Editing a nanobody against a CBM20 domain-containing protein

The target, from a Terrabacteria group bacterium, has this sequence: MANTKVEFRIKTNQPVDELYLIGNVHALGEWELSKAVKLELCNECGCYTVSKMLPAGQTVEFKVLAKKDWNNVEKGYYNEEVLNHTFVAEKGMKVEIEVPNFGY

The starting nanobody is: QVQLVQSGGGLVQAGGSLRLSCAASVRISDLASMGWYRQAPGKQRELVADIVGESMKVYADSGKGRFTISRDNAKNTVYLQMNRLKPEDTAVYYCHALLDYETGEEAWGQGTQVTVSS

Predicted starting complex, target first:
Amino acid sequence: MANTKVEFRIKTNQPVDELYLIGNVHALGEWELSKAVKLELCNECGCYTVSKMLPAGQTVEFKVLAKKDWNNVEKGYYNEEVLNHTFVAEKGMKVEIEVPNFGY
Amino acid sequence: QVQLVQSGGGLVQAGGSLRLSCAASVRISDLASMGWYRQAPGKQRELVADIVGESMKVYADSGKGRFTISRDNAKNTVYLQMNRLKPEDTAVYYCHALLDYETGEEAWGQGTQVTVSS
Repeated sequence: MANTKVEFRIKTNQPVDELYLIGNVHALGEWELSKAVKLELCNECGCYTVSKMLPAGQTVEFKVLAKKDWNNVEKGYYNEEVLNHTFVAEKGMKVEIEVPNFGY
Repeated sequence: QVQLVQSGGGLVQAGGSLRLSCAASVRISDLASMGWYRQAPGKQRELVADIVGESMKVYADSGKGRFTISRDNAKNTVYLQMNRLKPEDTAVYYCHALLDYETGEEAWGQGTQVTVSS
């Protein structure tokens, strides 16, 4: 299975101490909280970033967490539940997301 | 039936900019995704950029850092701003919408030629 580099950039409406990705593929922890992937703050871009080698051509689903806890999962602009983010990984792809709120 | 009507495109010198527009016949906030593909002669159609759901923008490697996708829900229009164009960006650009994740129903625009001269 070919892997390809995908860059994630997450912008939050409020500052957070930590930020994680969790998703369906091995590189994103297979939905296990202990395996969630930590993002790093990029002051230059005003966002949190991480790059991962993901399986090319496969559908990737993921969520953004403010802690390794489902209570702190991303929410929509009105604090509503949101669907998993979904895309098909391709070589060199950049995925940008704005996360307006988190649960507590 | 969803119709996607494209505008923009044309001939531009390398280093120049173009903005492509795509207007939908339905409310674009109701679509699963909407974005842009391109096809150069002798090559397969490839993703350029996509807006998925409310908050996710996806950019292919080829235009990363140079292209910006945006939308205006009031005008039911998606835009592709293309800066620092290169001859290898020469292609027919197609607007694309995914109507429904479950059925996979999609719509395509008519295509617009973008030609970047050196």

Numbering is sequential along each chain, not an antibody scheme. The nanobody's CDR2 lies along a target strand, with Lys57 and Tyr59 making backbone hydrogen bonds to target Glu96 and Lys94. Binder Met56 packs against target Phe62, His85, Thr86, Val95 and Ile97, and Val58 against Met93. From the framework, Asp61 touches target Gly92, while Lys64 bonds to that glycine's backbone and rests on Lys94.

Every structure and binding effect here is computed rather than measured. Each candidate is made from, and compared with, the best design so far, called the template.

V58I+Y59D is a far poorer predicted binder. No reliable docking emerges to replace Val58's contact with target Met93 and Tyr59's with Lys94 and Glu96. Aspartate removes a ring and puts negative charge near target Glu96, a plausible cause, though the edits are not separated.

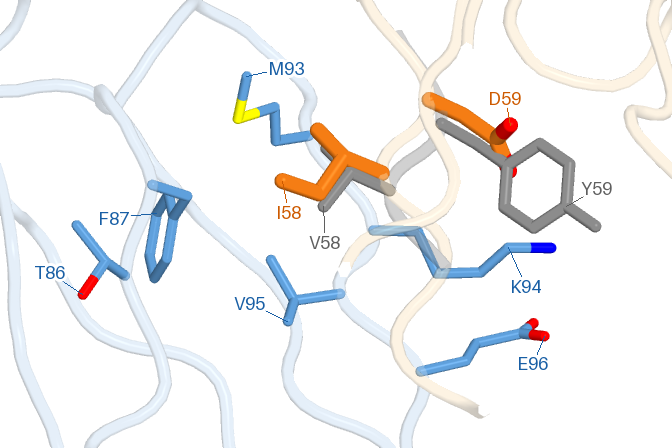
V58I+Y59D near target Met93, Lys94 and Glu96, with old side chains gray, new ones orange and target residues blue. The close-ups each come from a single predicted structure, whose polar contacts are dashed; the description keeps to bonds found in a majority of the models.

K57H underperforms in silico, and its placement on the target is uncertain. Lys57 bonds to target Glu96 through the backbone, which histidine could also do, so that contact does not explain the loss. Giving up a positive charge near the glutamate may matter.

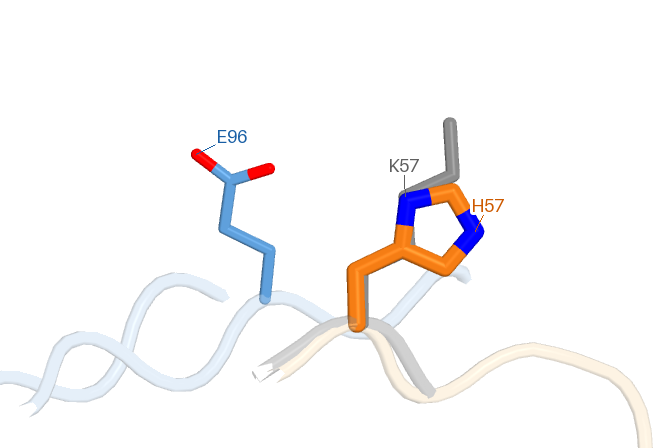
K57H beside target Glu96.

With S55T, predicted binding is stronger. Ser55 only grazes the target, whereas Thr55 makes a backbone hydrogen bond to target Glu98, and binder Val58 gains contact with target Val95. Threonine favors extended backbones, which may help lengthen the strand pairing. This becomes the template.

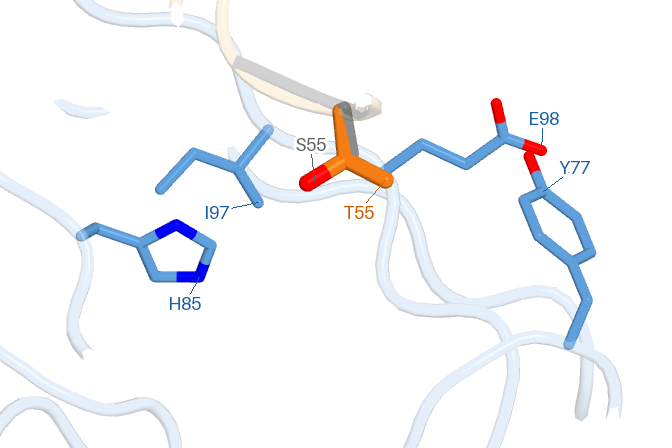
S55T with target Tyr77, His85, Ile97 and Glu98.

M56L+Y59K is predicted to destabilize the complex severely, leaving no dependable pose. Branched leucine may fit poorly where flexible Met56 lies among target Phe62, His85, Val95 and Ile97, and lysine replaces the ring resting on target Lys94 and Glu96. Either could be responsible.

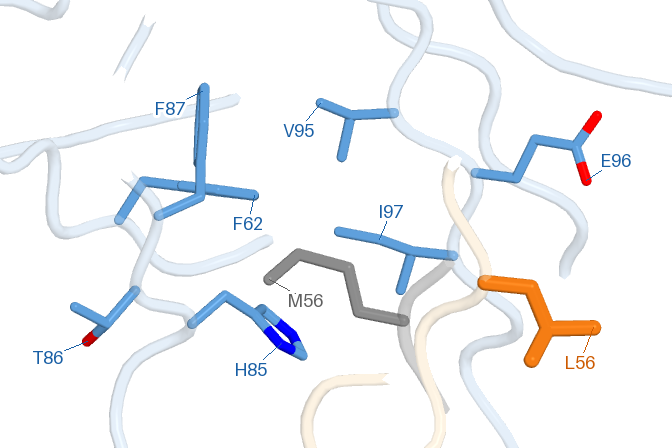
M56L overlaid on the template's pose, near target Phe62, His85, Val95 and Ile97.

I28L leaves predicted binding essentially unchanged. Neither side chain at this CDR1 position holds a lasting contact with the target. Binder Thr55 picks up packing on target Tyr77 without evident benefit, and the edit is not kept.

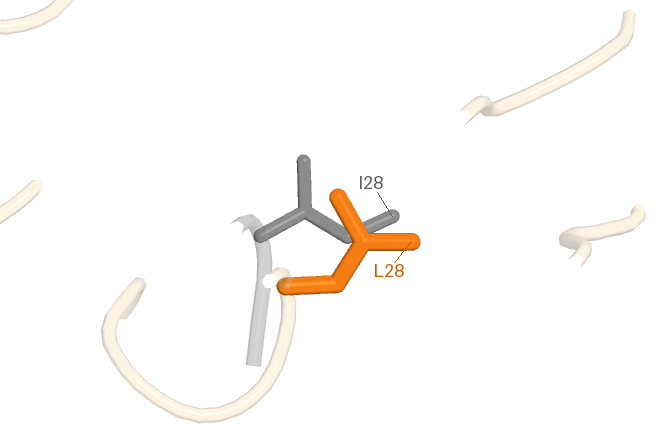
I28L, with no target residue close enough to draw.

With T55A, the modelled interface deteriorates. The backbone bond to target Glu98 disappears, as does binder Val58's contact with target Val95. Alanine has the same backbone atoms, so the side chain probably helps hold them in place.

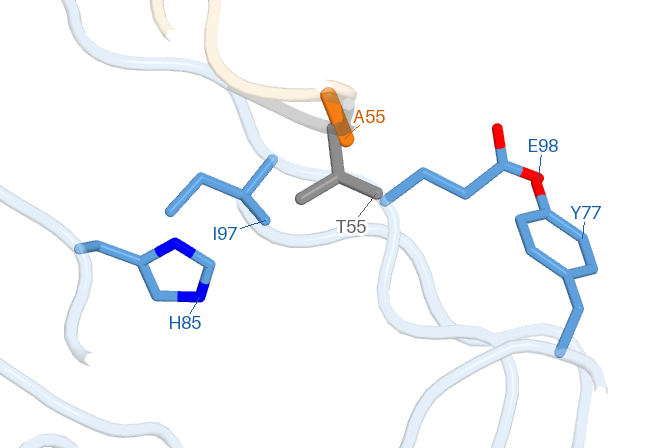
T55A with target Tyr77, His85, Ile97 and Glu98.

T55D+K57R is a poorer predicted binder. Arg57 keeps the backbone bond to target Glu96, but Asp55 loses the one to Glu98, and binder Val58 again leaves target Val95. The resemblance to T55A points toward position 55, where aspartate also faces acidic neighbors, though arginine may contribute.

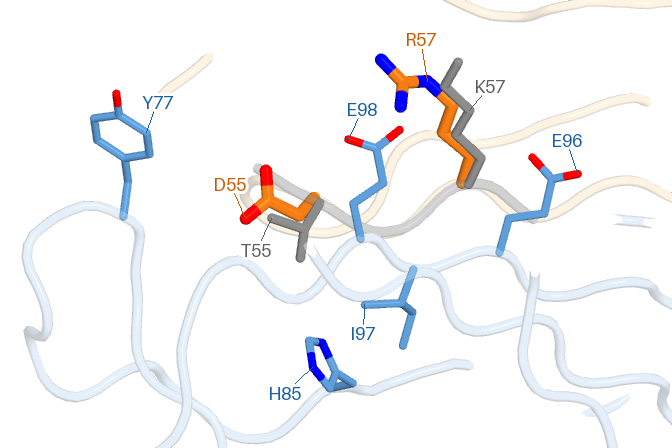
T55D+K57R near target Glu96, Ile97 and Glu98.

E54P+Y101R outperforms the template in silico by a wide margin. Their own contacts do not explain this: position 54 has no persistent partner before or after, and CDR3 position 101 only brushes target Thr86 either way. Proline may stiffen CDR2, and the added net positive charge may suit a glutamate-rich site. Both edits are carried forward.

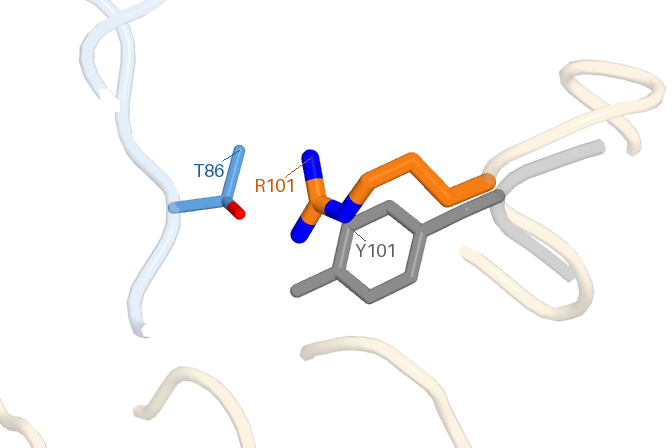
Y101R near target Thr86.

Predicted binding is much weaker with T55S+R101Y. In the current template, Thr55 pairs backbones with target Glu98 and packs on Glu98 and Pro100. Ser55 still bonds to the Glu98 backbone but loses the packing, and Tyr101 lacks even arginine's faint touch on target Thr86. Pro54 evidently cannot make up for the two reversions together.

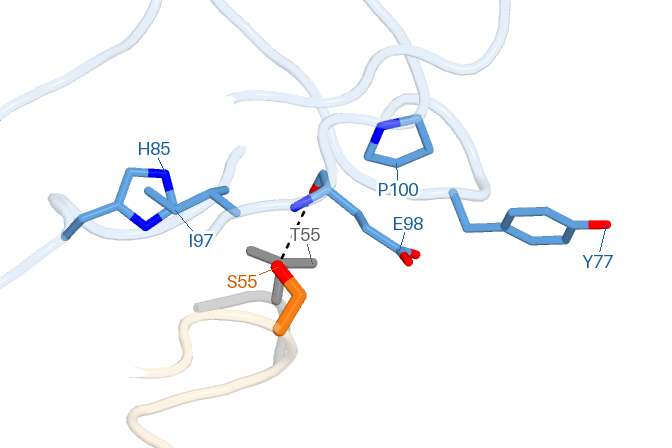
T55S with target Tyr77, Glu98 and Pro100.

M56S+V58E underperforms badly in silico, with no trustworthy binding mode. Serine is too small to cover the target's Phe62, Val95 and Ile97 patch as Met56 does, and glutamate brings charge to where Val58 meets target Met93. Both plausibly cost hydrophobic packing.

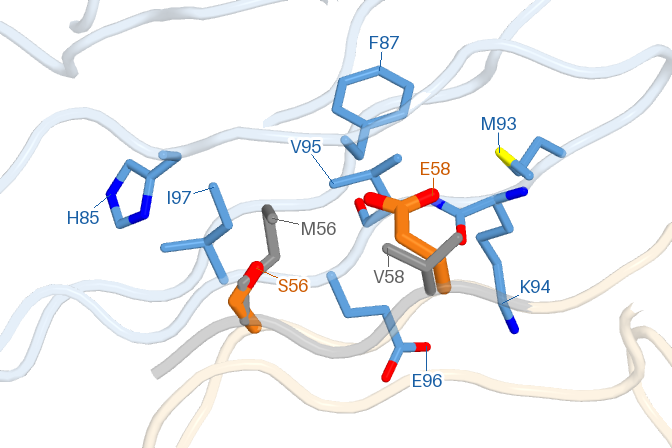
M56S+V58E overlaid on the template's pose, near target His85, Met93, Val95 and Ile97.

M56F+R101E is also a far poorer predicted binder, and the model cannot settle on a complex. Phenylalanine is hydrophobic but may be too bulky and rigid for the space Met56 fills beside target Phe62 and His85. The charge reversal near target Thr86 could equally be to blame.

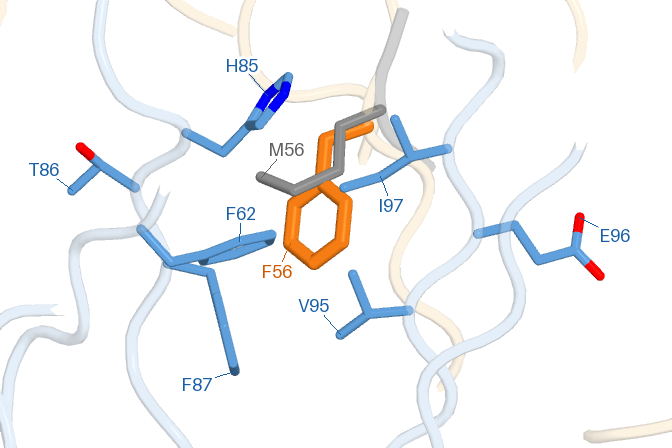
M56F overlaid on the template's pose, near target Phe62, His85, Val95 and Ile97.

With T55V+Y59D, the modelled interface deteriorates sharply and no convincing pose remains. Valine keeps threonine's shape near target Glu98 and Pro100 but lacks its hydroxyl. Aspartate again replaces the ring on target Lys94 and Glu96. Its second appearance in a large loss makes Y59D the likelier cause, without clearing valine.

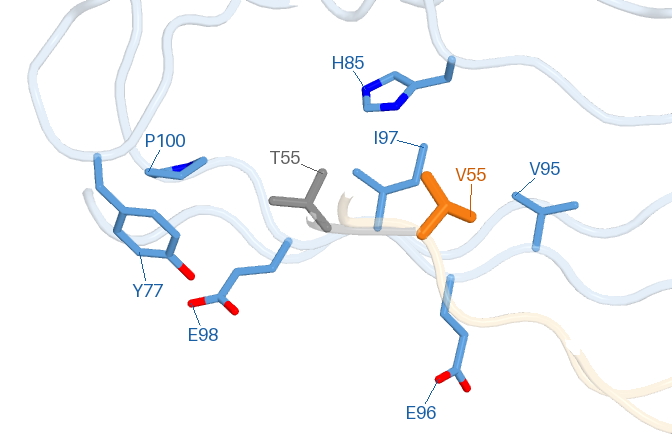
T55V overlaid on the template's pose, near target Tyr77, Glu98 and Pro100.

V52P+Y59S is predicted to destabilize the complex greatly, again without a reliable placement. Val52 only skims target Thr86, but proline could distort the backbone leading into the paired strand. Serine, meanwhile, cannot reproduce Tyr59's packing across target Lys94 and Glu96.

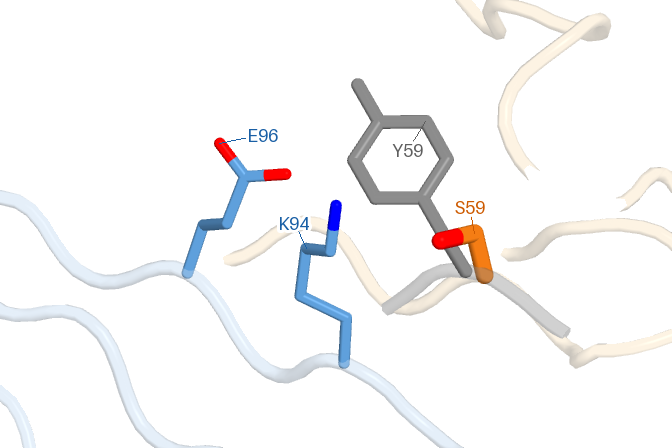
Y59S beside target Lys94 and Glu96.

V58E alone makes predicted binding much weaker. Val58 packs on target Met93, while the glutamate version finds no credible pose. This edit is therefore sufficient for a large loss, probably because a carboxylate is costly to bury against a nonpolar surface.

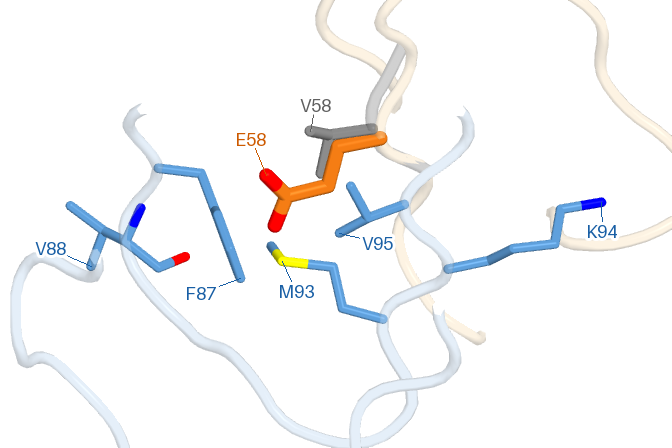
V58E overlaid on the template's pose, near target Phe87, Met93 and Val95.

K57I+Y59F underperforms in silico. Both backbone bonds survive, and Phe59 packs on target Lys94 and Glu96 as tyrosine does, so the contacts leave the decline unexplained. The missing charge at 57 or hydroxyl at 59 may be involved. Unlike the candidates that remove this ring, it keeps a defined pose.

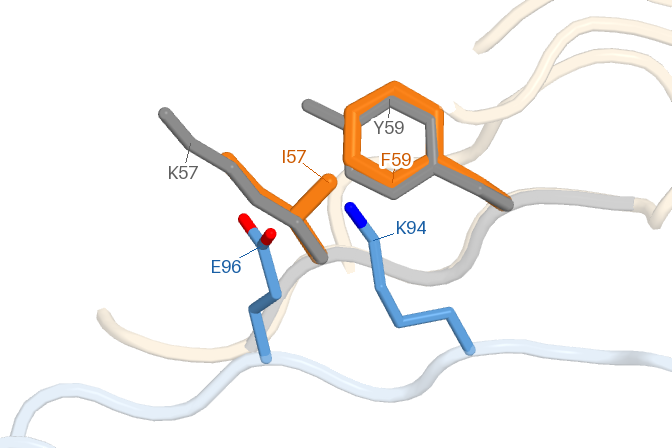
K57I+Y59F beside target Lys94 and Glu96.

T55Y+V58I is a better predicted binder. Tyr55 keeps the backbone bond to target Glu98 and the contact with Pro100, and trades packing on Glu98 for packing on Tyr77 and Val82 plus a hydrogen bond to Glu80. Ile58 reaches target Phe87 as well as Met93. Both add nonpolar contact, so credit cannot be divided, but isoleucine's fit here casts further suspicion on Y59D in the first candidate. This becomes the template.

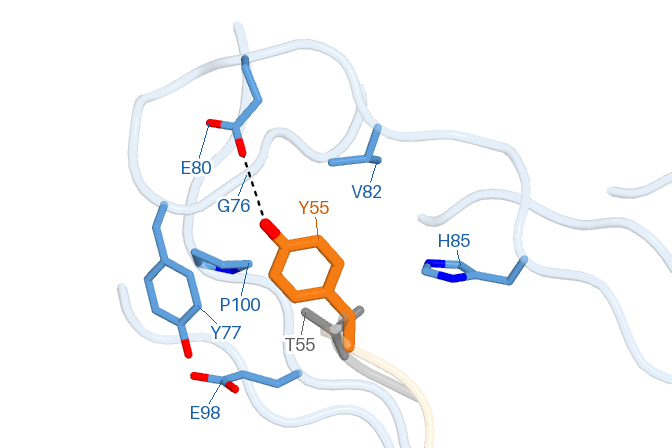
T55Y with target Tyr77, Glu80, Val82, Glu98 and Pro100.

V52F is a much poorer predicted binder. Like valine, phenylalanine makes only glancing contact with target Thr86, but binder Met56 now loses target Phe62. The larger ring may disturb how CDR2 sits, harming the interface indirectly.

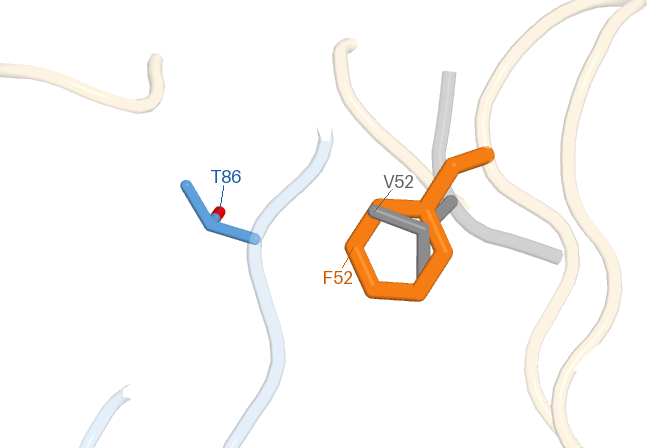
V52F near target Thr86.

The best design overall carries E54P+S55Y+V58I+Y101R relative to the start. It is a far better predicted binder than the starting nanobody, with a confidently modelled interface.

Its sequence is: QVQLVQSGGGLVQAGGSLRLSCAASVRISDLASMGWYRQAPGKQRELVADIVGPYMKIYADSGKGRFTISRDNAKNTVYLQMNRLKPEDTAVYYCHALLDRETGEEAWGQGTQVTVSS

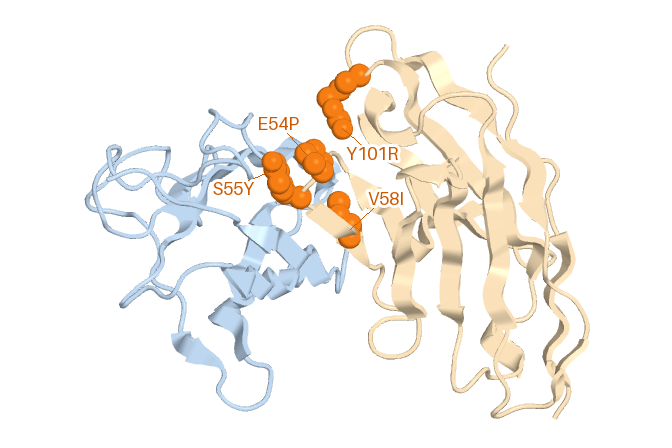
The final complex, with the target pale blue, the binder pale orange and side chains that differ from the start as orange spheres.

For this target, the predictions favor a CDR2 strand whose positions 55, 57 and 59 pair backbones with target Glu98, Glu96 and Lys94. At binder position 55, threonine beats serine and alanine, while tyrosine, tested alongside Ile58, reaches the target's Tyr77, Glu80 and Val82 surface. Position 58 wants a branched hydrophobic side chain against target Met93 and Phe87. Lysine is preferred at 57. Met56 on the hydrophobic patch and Tyr59 across target Lys94 and Glu96 are best retained, although their replacements were only tried in pairs. Binder Pro54 and Arg101 are favored together despite little direct contact, and framework Asp61 and Lys64, never edited, hold the target's Gly92 end.

The predictions argue most clearly against glutamate at binder position 58 and phenylalanine at 52. More tentatively, they disfavor removing the ring at 59, putting proline at 52, and introducing acidic side chains at 55, 59 or 101.